Nanobody substitutions against a DUF1934 protein

An arginine stands among the largely nonpolar strand residues of this site on a DUF1934 domain-containing protein from Oscillospiraceae. The binder is a nanobody, numbered sequentially along its chain. All structures and binding changes here are computed predictions, unconfirmed by measurement.

Target: MQKDVLISITGTVISEEGVPDVIELVTAGRYYRRDGKYYIRYLESEATGFAGVTTTVKVEGERSVTLTRSGPAASRLILEHGKRHLCQYNTGLGQMMVGISGCQIHSDLGELGGELEFHYMLDVNSNLVSRNEVRISVKEANGHAEPDVYSN

Starting nanobody: QVQLVESGGGLVQAGGSLRLSCAASGSTSSIWEMGWYRQAPGKQRELVAVIVNRVVSNYADSVEGRSTISSDNAKNTVYLQLSSLKPEDTAVYYCNANTSGFNFTSRAEEYWGQGTQVTVSS

The predicted pose of the binder on its target:
Amino acid sequence: MQKDVLISITGTVISEEGVPDVIELVTAGRYYRRDGKYYIRYLESEATGFAGVTTTVKVEGERSVTLTRSGPAASRLILEHGKRHLCQYNTGLGQMMVGISGCQIHSDLGELGGELEFHYMLDVNSNLVSRNEVRISVKEANGHAEPDVYSN
Amino acid sequence: QVQLVESGGGLVQAGGSLRLSCAASGSTSSIWEMGWYRQAPGKQRELVAVIVNRVVSNYADSVEGRSTISSDNAKNTVYLQLSSLKPEDTAVYYCNANTSGFNFTSRAEEYWGQGTQVTVSS
């Protein structure tokens, strides 16, 4: 199964400084199922600062979510419930490791789309950077317009 | 939105020291990394030092061992301490901030300060 979809994303970043940063995105993309896993894929735009980057969200039940970004600043974030994964980050003057700890993954994704919510903690050298809450809604596309970004 | 204001530049003799400051205001909680760049007359702007999440610092070879980037979270300020200054350190120093980290929904935004002149006399 592979479909054209409208993807709605709400992200909330909560840092130690207290004021949540919220971003909202609505974009067209692709939605497909392969080997029991769901994939949400879309092209980033200038609105997010990732113009030309393809983002793929792989969903494996409620156990893990993998975020992959293509291009020169390619990245792979593995969010697994109850586990911490390390992701490499290049500062331009060297490399460092970033910790990604999956907290909550709730998914009712099915053949017609659905809802996905996941939470994770991001750390640098085990120092908490932020708590992150992401909600993604996937709906079949019926001639929907160009994607919009709704910022906080 | 983030605004950056540099200070601390000036004229100093070779072998001396200077501390540059970059005060950040606005949506500072969204900042993933801050860095110092410099541009000498007729040269390309180069990255000198970077601090990620106010914790991890990296340095260009040209200033390794004689510079320290640090942060004061209470003042939303990042510092670049330069010591053993050389005439080749003469440049305009720019503060830079980026929000493009590993957060899934963060905007990839870049902010620059106005620059502060450092002049090292022989």

The binder's CDR3 lies near that arginine, target R69, while CDR1 and CDR2 reach target Y89, M96 and V124. Each round alters the incumbent, the best design so far. Substituted positions belong to the binder, and the residues they contact belong to the target.

Problem 1. T105 in CDR3 rests against target G11. What follows from T to P at position 105?

Solution. Predicted binding is stronger, and this becomes the incumbent. Proline meets target I9, I23 and L25. Its nonpolar ring probably suits that patch and may stiffen the loop.

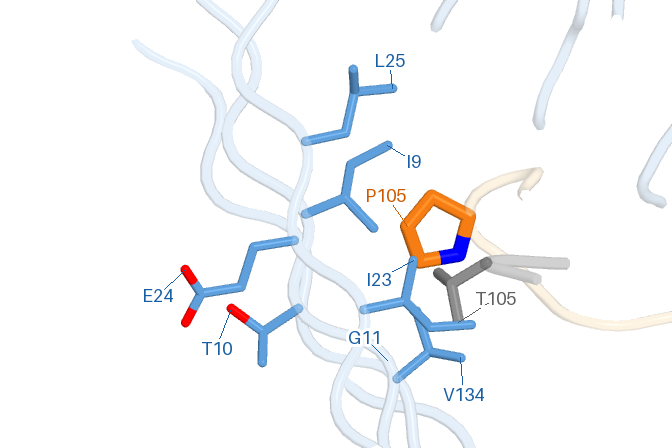
T to P at position 105 near target I9, I23 and L25, with the old side chain gray, the new one orange and the target blue. In every panel, a dashed line is a polar contact in that particular model; some don't hold up in repeat predictions, and the text doesn't count them.

Problem 2. V55 in CDR2 grazes target N125 and N127, and F104 in CDR3 sits among I9, Y42, L67 and V134. What do V to I at position 55 and F to Y at position 104 do?

Solution. They bring a predicted gain, and both are kept. Isoleucine reaches target V124, while tyrosine holds much the same pocket and hydrogen-bonds to Y42. Either could be responsible.

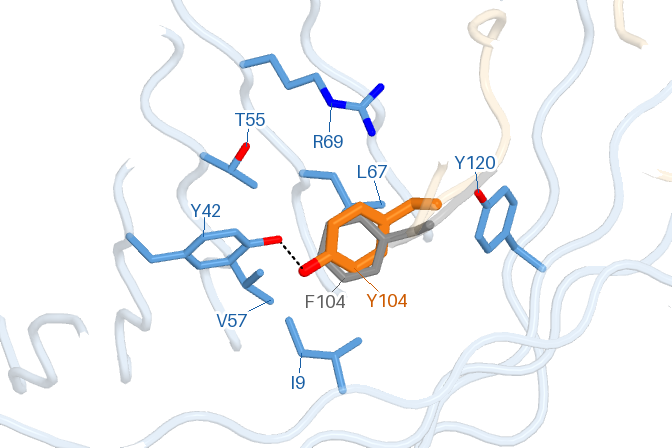
F to Y at position 104, with target I9, Y42 and L67.

Problem 3. In CDR2, I55 touches target V124, V56 touches M96 and V124, and N58 hydrogen-bonds to T91. Binder Y104 occupies its pocket. What comes of I to V at position 55, V to A at position 56, N to L at position 58 and Y to P at position 104?

Solution. The predicted effect is negative, so the incumbent stays. V55 still touches target V124, but A56 loses it, and L58 trades its hydrogen bond for nonpolar contacts. P104 retains only L67 and has no amide hydrogen for the backbone bond to Y120, a plausible part of the cost.

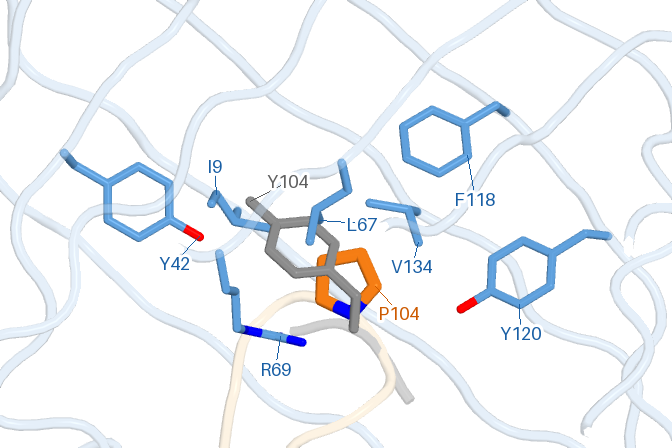
Y to P at position 104, with target Y42, L67 and Y120.

Problem 4. S29 in CDR1 hydrogen-bonds to the backbone of target V19, and Y104 to Y42. How does the design fare with S to Y at position 29 and Y to H at position 104?

Solution. Predicted binding is much weaker, and neither is kept. The binder shifts, leaving Y29 without a steady partner and H104 beside target R69, S75 and L77. The blame cannot be divided here.

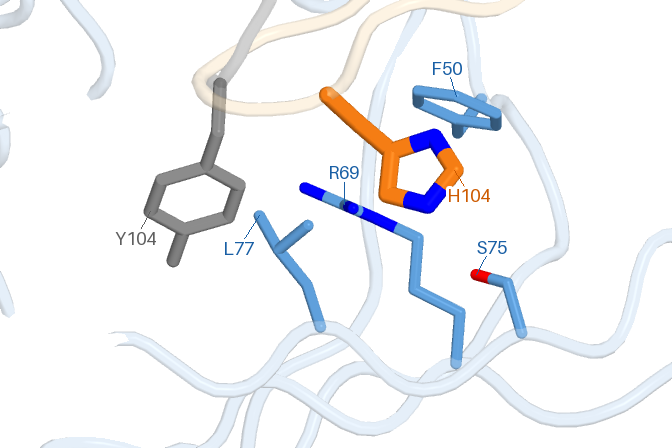
Y to H at position 104 near target R69, S75 and L77, with the old binder laid onto the new pose.

Problem 5. Y104 hydrogen-bonds to target Y42, and its neighbor S106 to R69. What happens with Y to F at position 104 and S to A at position 106?

Solution. Predicted binding is about level, and the incumbent stands. Phenylalanine fills much the same pocket, and alanine touches target F50. Both hydroxyls appear dispensable.

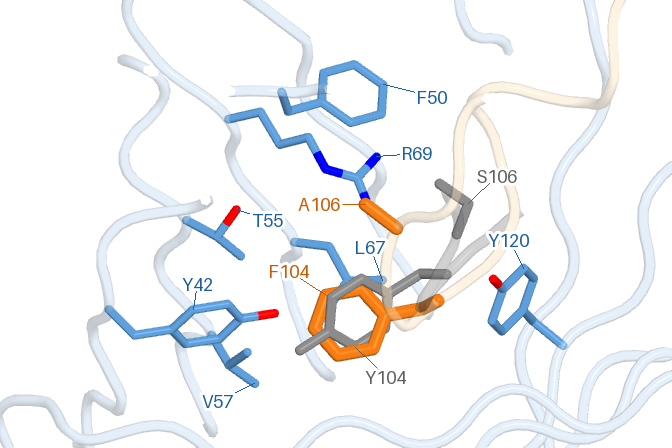
Y to F at position 104 and S to A at position 106, with target Y42, F50 and R69.

Problem 6. In CDR2, R54 forms a salt bridge with target E17, and V56 lies against M96 and V124. What is the effect of R to M at position 54 and V to K at position 56?

Solution. The pair gives a large predicted loss and is dropped. Methionine finds no lasting contact, while lysine keeps valine's neighbors. Losing the salt bridge and placing a charge on a nonpolar patch may each hurt.

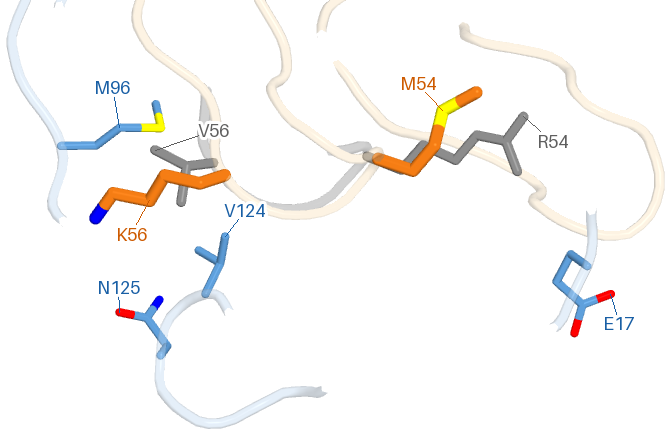
R to M at position 54 and V to K at position 56, with target E17, M96 and V124.

Problem 7. S106 hydrogen-bonds to target R69. What does S to A at position 106 do alone?

Solution. The predicted effect is neutral, so serine stays. Alanine's contact with target F50 may offset the missing bond. Set beside round 5, this also suggests that F and Y serve equally at binder position 104.

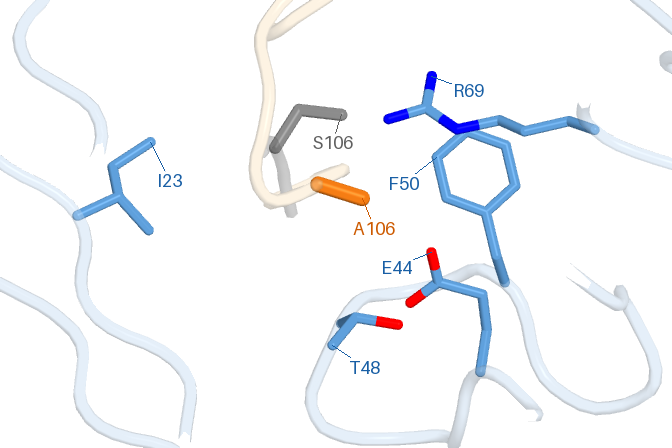
S to A at position 106, with target F50 and R69.

Problem 8. In CDR3, G101 skims target R69 and Y89, N103 touches V13 and hydrogen-bonds to N132, R107 touches V149, and A108 pairs its backbone with T48. What results from G to P at position 101, N to R at position 103, R to K at position 107 and A to L at position 108?

Solution. Predicted binding is stronger, and all four enter the incumbent. P101 leans on target Y89, R103 forms a salt bridge with D21, and both bond through their backbones to R69. K107 touches I23, while L108 preserves alanine's contacts. A stiffer loop and the charge pair may help, but no substitution is isolated.

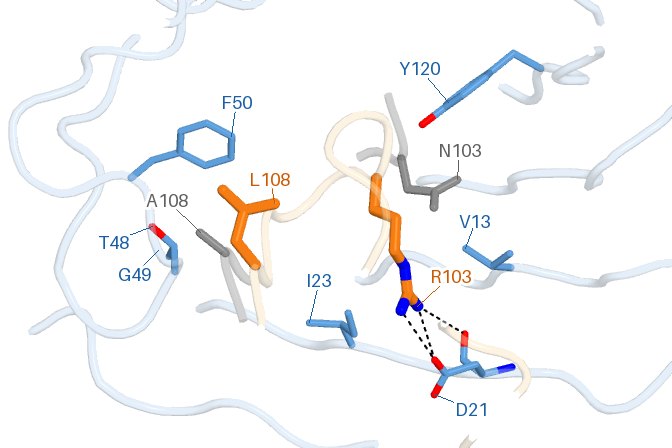
N to R at position 103 and A to L at position 108, with target D21, T48 and F50.

Problem 9. S106 now hydrogen-bonds to target E44 and R69 and touches F50. How does S to A at position 106 fare in this setting?

Solution. Predicted binding hardly changes, and the incumbent holds. Alanine keeps only the F50 contact, so serine's bonds seem to add little, perhaps because water can replace them.

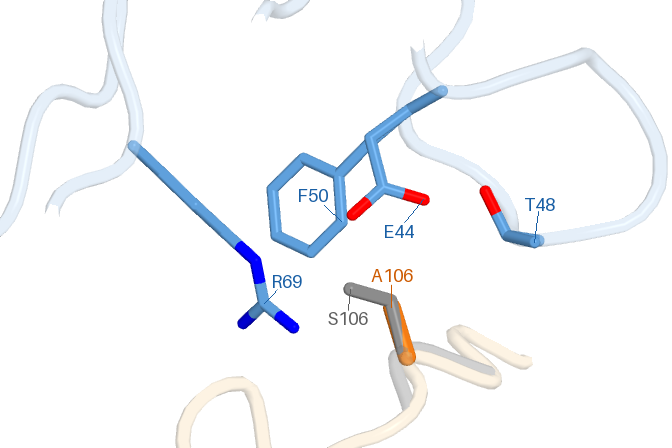
S to A at position 106, with target E44, F50 and R69.

Problem 10. In CDR1, S29 and S30 merely brush target S15 and D21, respectively. What about S to T at position 29 and S to R at position 30?

Solution. There is no clear predicted gain or loss, and neither is adopted. T29 has no steady contact. R30 touches target I23 and forms a salt bridge with D21, possibly redundant because binder R103 already pairs with it.

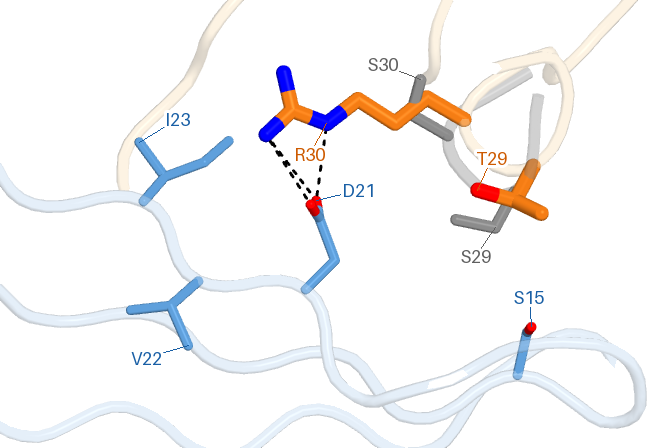
S to T at position 29 and S to R at position 30, with target S15, D21 and I23.

Problem 11. F102 in CDR3 nestles among target L77, C87, Y89, V98 and L122. What does F to E at position 102 do?

Solution. The result is a predicted loss, and phenylalanine remains. Glutamate keeps the backbone bond to target Y120 but, of those neighbors, touches only L122. A charged group probably suits this hydrophobic pocket poorly.

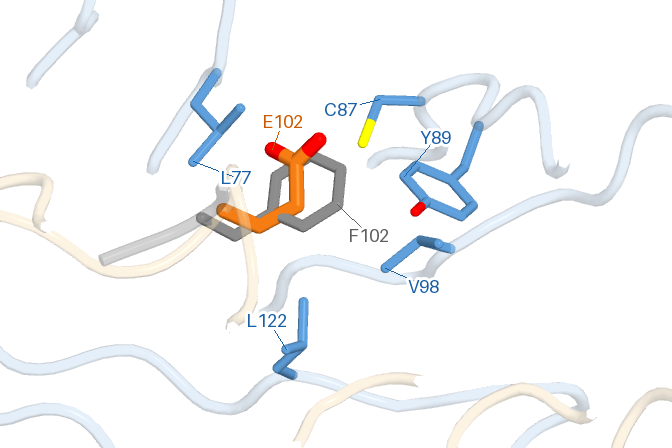
F to E at position 102, with target L77, C87, Y89, V98 and L122.

Problem 12. R103 pairs with target D21, and Y104 now lies against L67 and R69. What follows from R to S at position 103 and Y to R at position 104?

Solution. The predicted effect is roughly neutral, leaving the incumbent in place. Serine makes only glancing contacts, and arginine touches target L67 with its charge near R69. The contacts do not explain this tolerance, which cautions against crediting round 8 to the salt bridge.

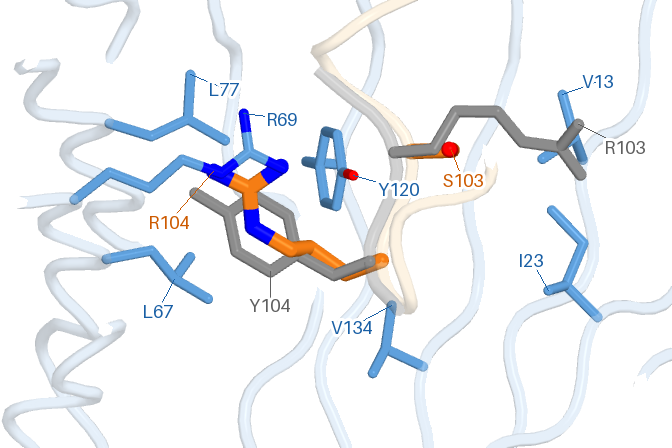
R to S at position 103 and Y to R at position 104, with target V13, L67 and R69.

Problem 13. V56 touches target M96, N58 hydrogen-bonds to T91, S106 bonds to E44 and R69, and K107 touches I23. What comes of V to A at position 56, N to Q at position 58, S to A at position 106 and K to R at position 107?

Solution. Predicted binding stays similar, and none is carried forward. A56, A106 and R107 still touch target M96, F50 and I23, respectively. Q58 keeps the T91 bond and adds bonds to the G94 and Q95 backbone. These mild changes seem to preserve what matters.

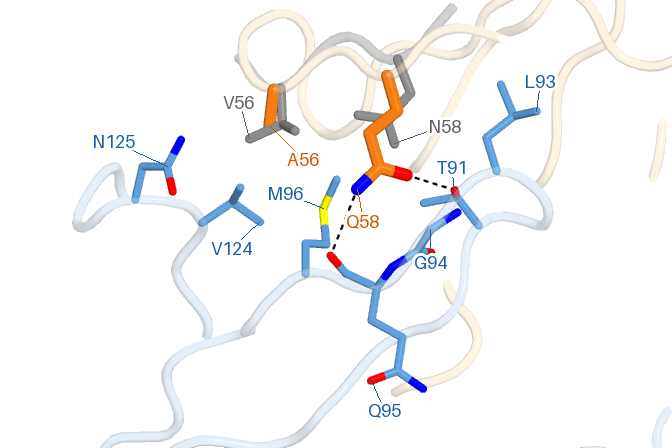
V to A at position 56 and N to Q at position 58, with target T91, G94, Q95 and M96.

Problem 14. S29 lightly touches target S15, while R103 contacts V13, D21, I23 and R69. What happens with S to Y at position 29 and R to L at position 103?

Solution. The predicted effect is strongly negative, and both are discarded. The pose moves, bringing Y29 to target I23 and L103 to L67 and V134. Tyrosine at 29 also accompanied the shift in round 4, making its bulk a suspect, though it is never tested alone.

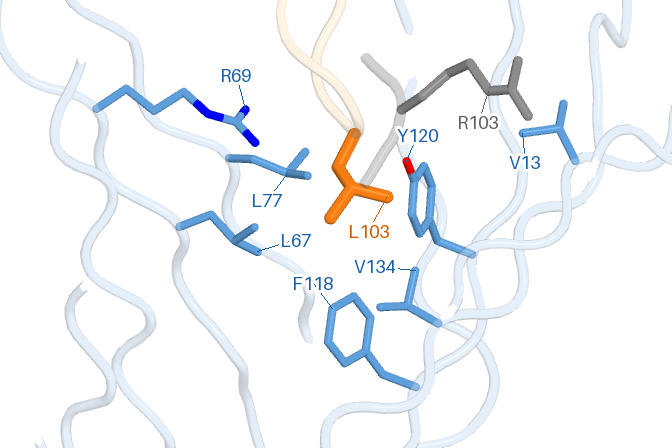
R to L at position 103, with target V13, L67 and V134.

Problem 15. S30 grazes target D21, and Y104 touches L67 and R69. What is the effect of S to A at position 30 and Y to H at position 104?

Solution. Predicted binding is essentially unchanged, so the incumbent stays. Alanine makes no steady contact. Histidine settles among target I9, L67 and V134 and hydrogen-bonds to Y42. It can apparently fit here, which adds to the suspicion of binder Y29 in round 4.

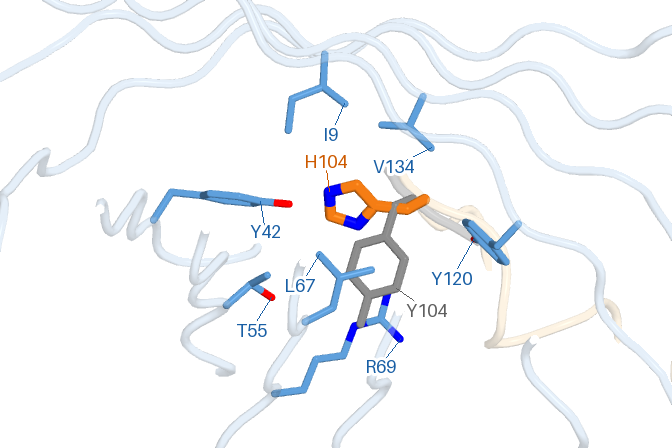
Y to H at position 104, with target I9, Y42, L67 and V134.

Problem 16. P101 touches target Y89, R103 pairs with D21, P105 covers I9, I23 and L25, and L108 bonds to the T48 backbone. What results from P to W at position 101, R to H at position 103, P to I at position 105 and L to F at position 108?

Solution. A large predicted loss leaves the incumbent unchanged. The pose shifts: W101 meets target I23, H103 bonds to Y120, I105 moves to L77 and V98, and F108 loses the backbone pairing. Binder F102 leaves target L77 and C87. Replacing both prolines while adding bulk may reshape the loop.

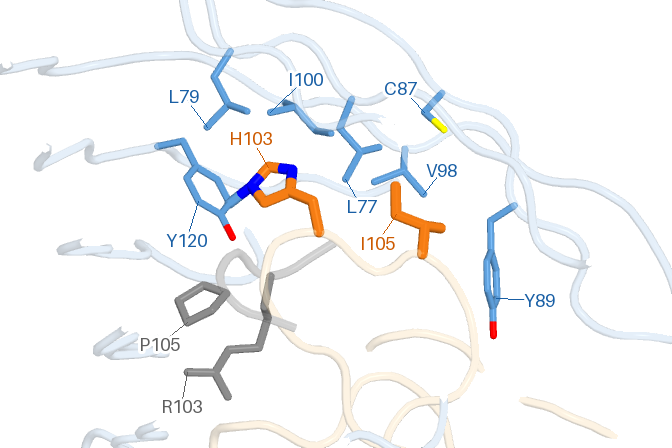
R to H at position 103 and P to I at position 105 near target L77, V98 and Y120, with the old binder laid onto the new pose.

The best design comes from round 8 and carries the substitutions of rounds 1, 2 and 8. Its predicted binding is much stronger than the start's, and its modelled interface is confident.

Final nanobody: QVQLVESGGGLVQAGGSLRLSCAASGSTSSIWEMGWYRQAPGKQRELVAVIVNRIVSNYADSVEGRSTISSDNAKNTVYLQLSSLKPEDTAVYYCNANTSPFRYPSKLEEYWGQGTQVTVSS

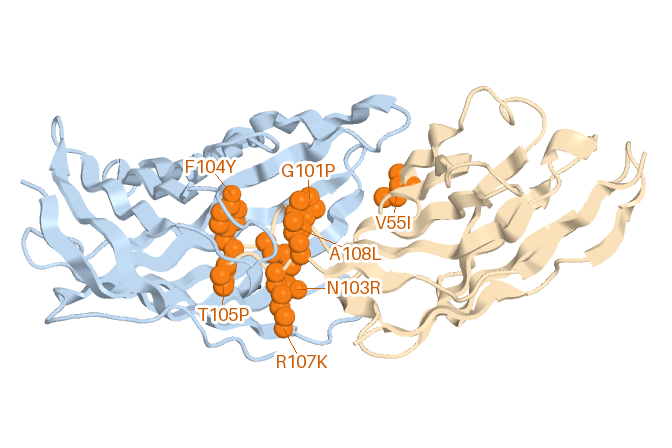
The final complex, with the target pale blue, the binder pale orange and side chains that differ from the start as orange spheres.

The predictions favor a CDR3 that covers the target's hydrophobic strands. The clearest evidence supports phenylalanine at binder position 102, against target L77, C87, Y89, V98 and L122, and proline at 105, against I9, I23 and L25. Binder I55, P101, R103, K107 and L108 arrive only in favorable groups. Position 104 accepts F, Y or H, and even R alongside S103, while 106 takes S or A. Binder W32 and E33 remain untested partners of target Y89.

The predictions also favor keeping binder R54, a small nonpolar residue at 56 against target M96, and an amide at 58 beside target T91. They argue against glutamate at binder position 102 and, on evidence from combined substitutions only, against tyrosine at 29, lysine at 56, proline at 104 and replacing the CDR3 prolines with bulky residues.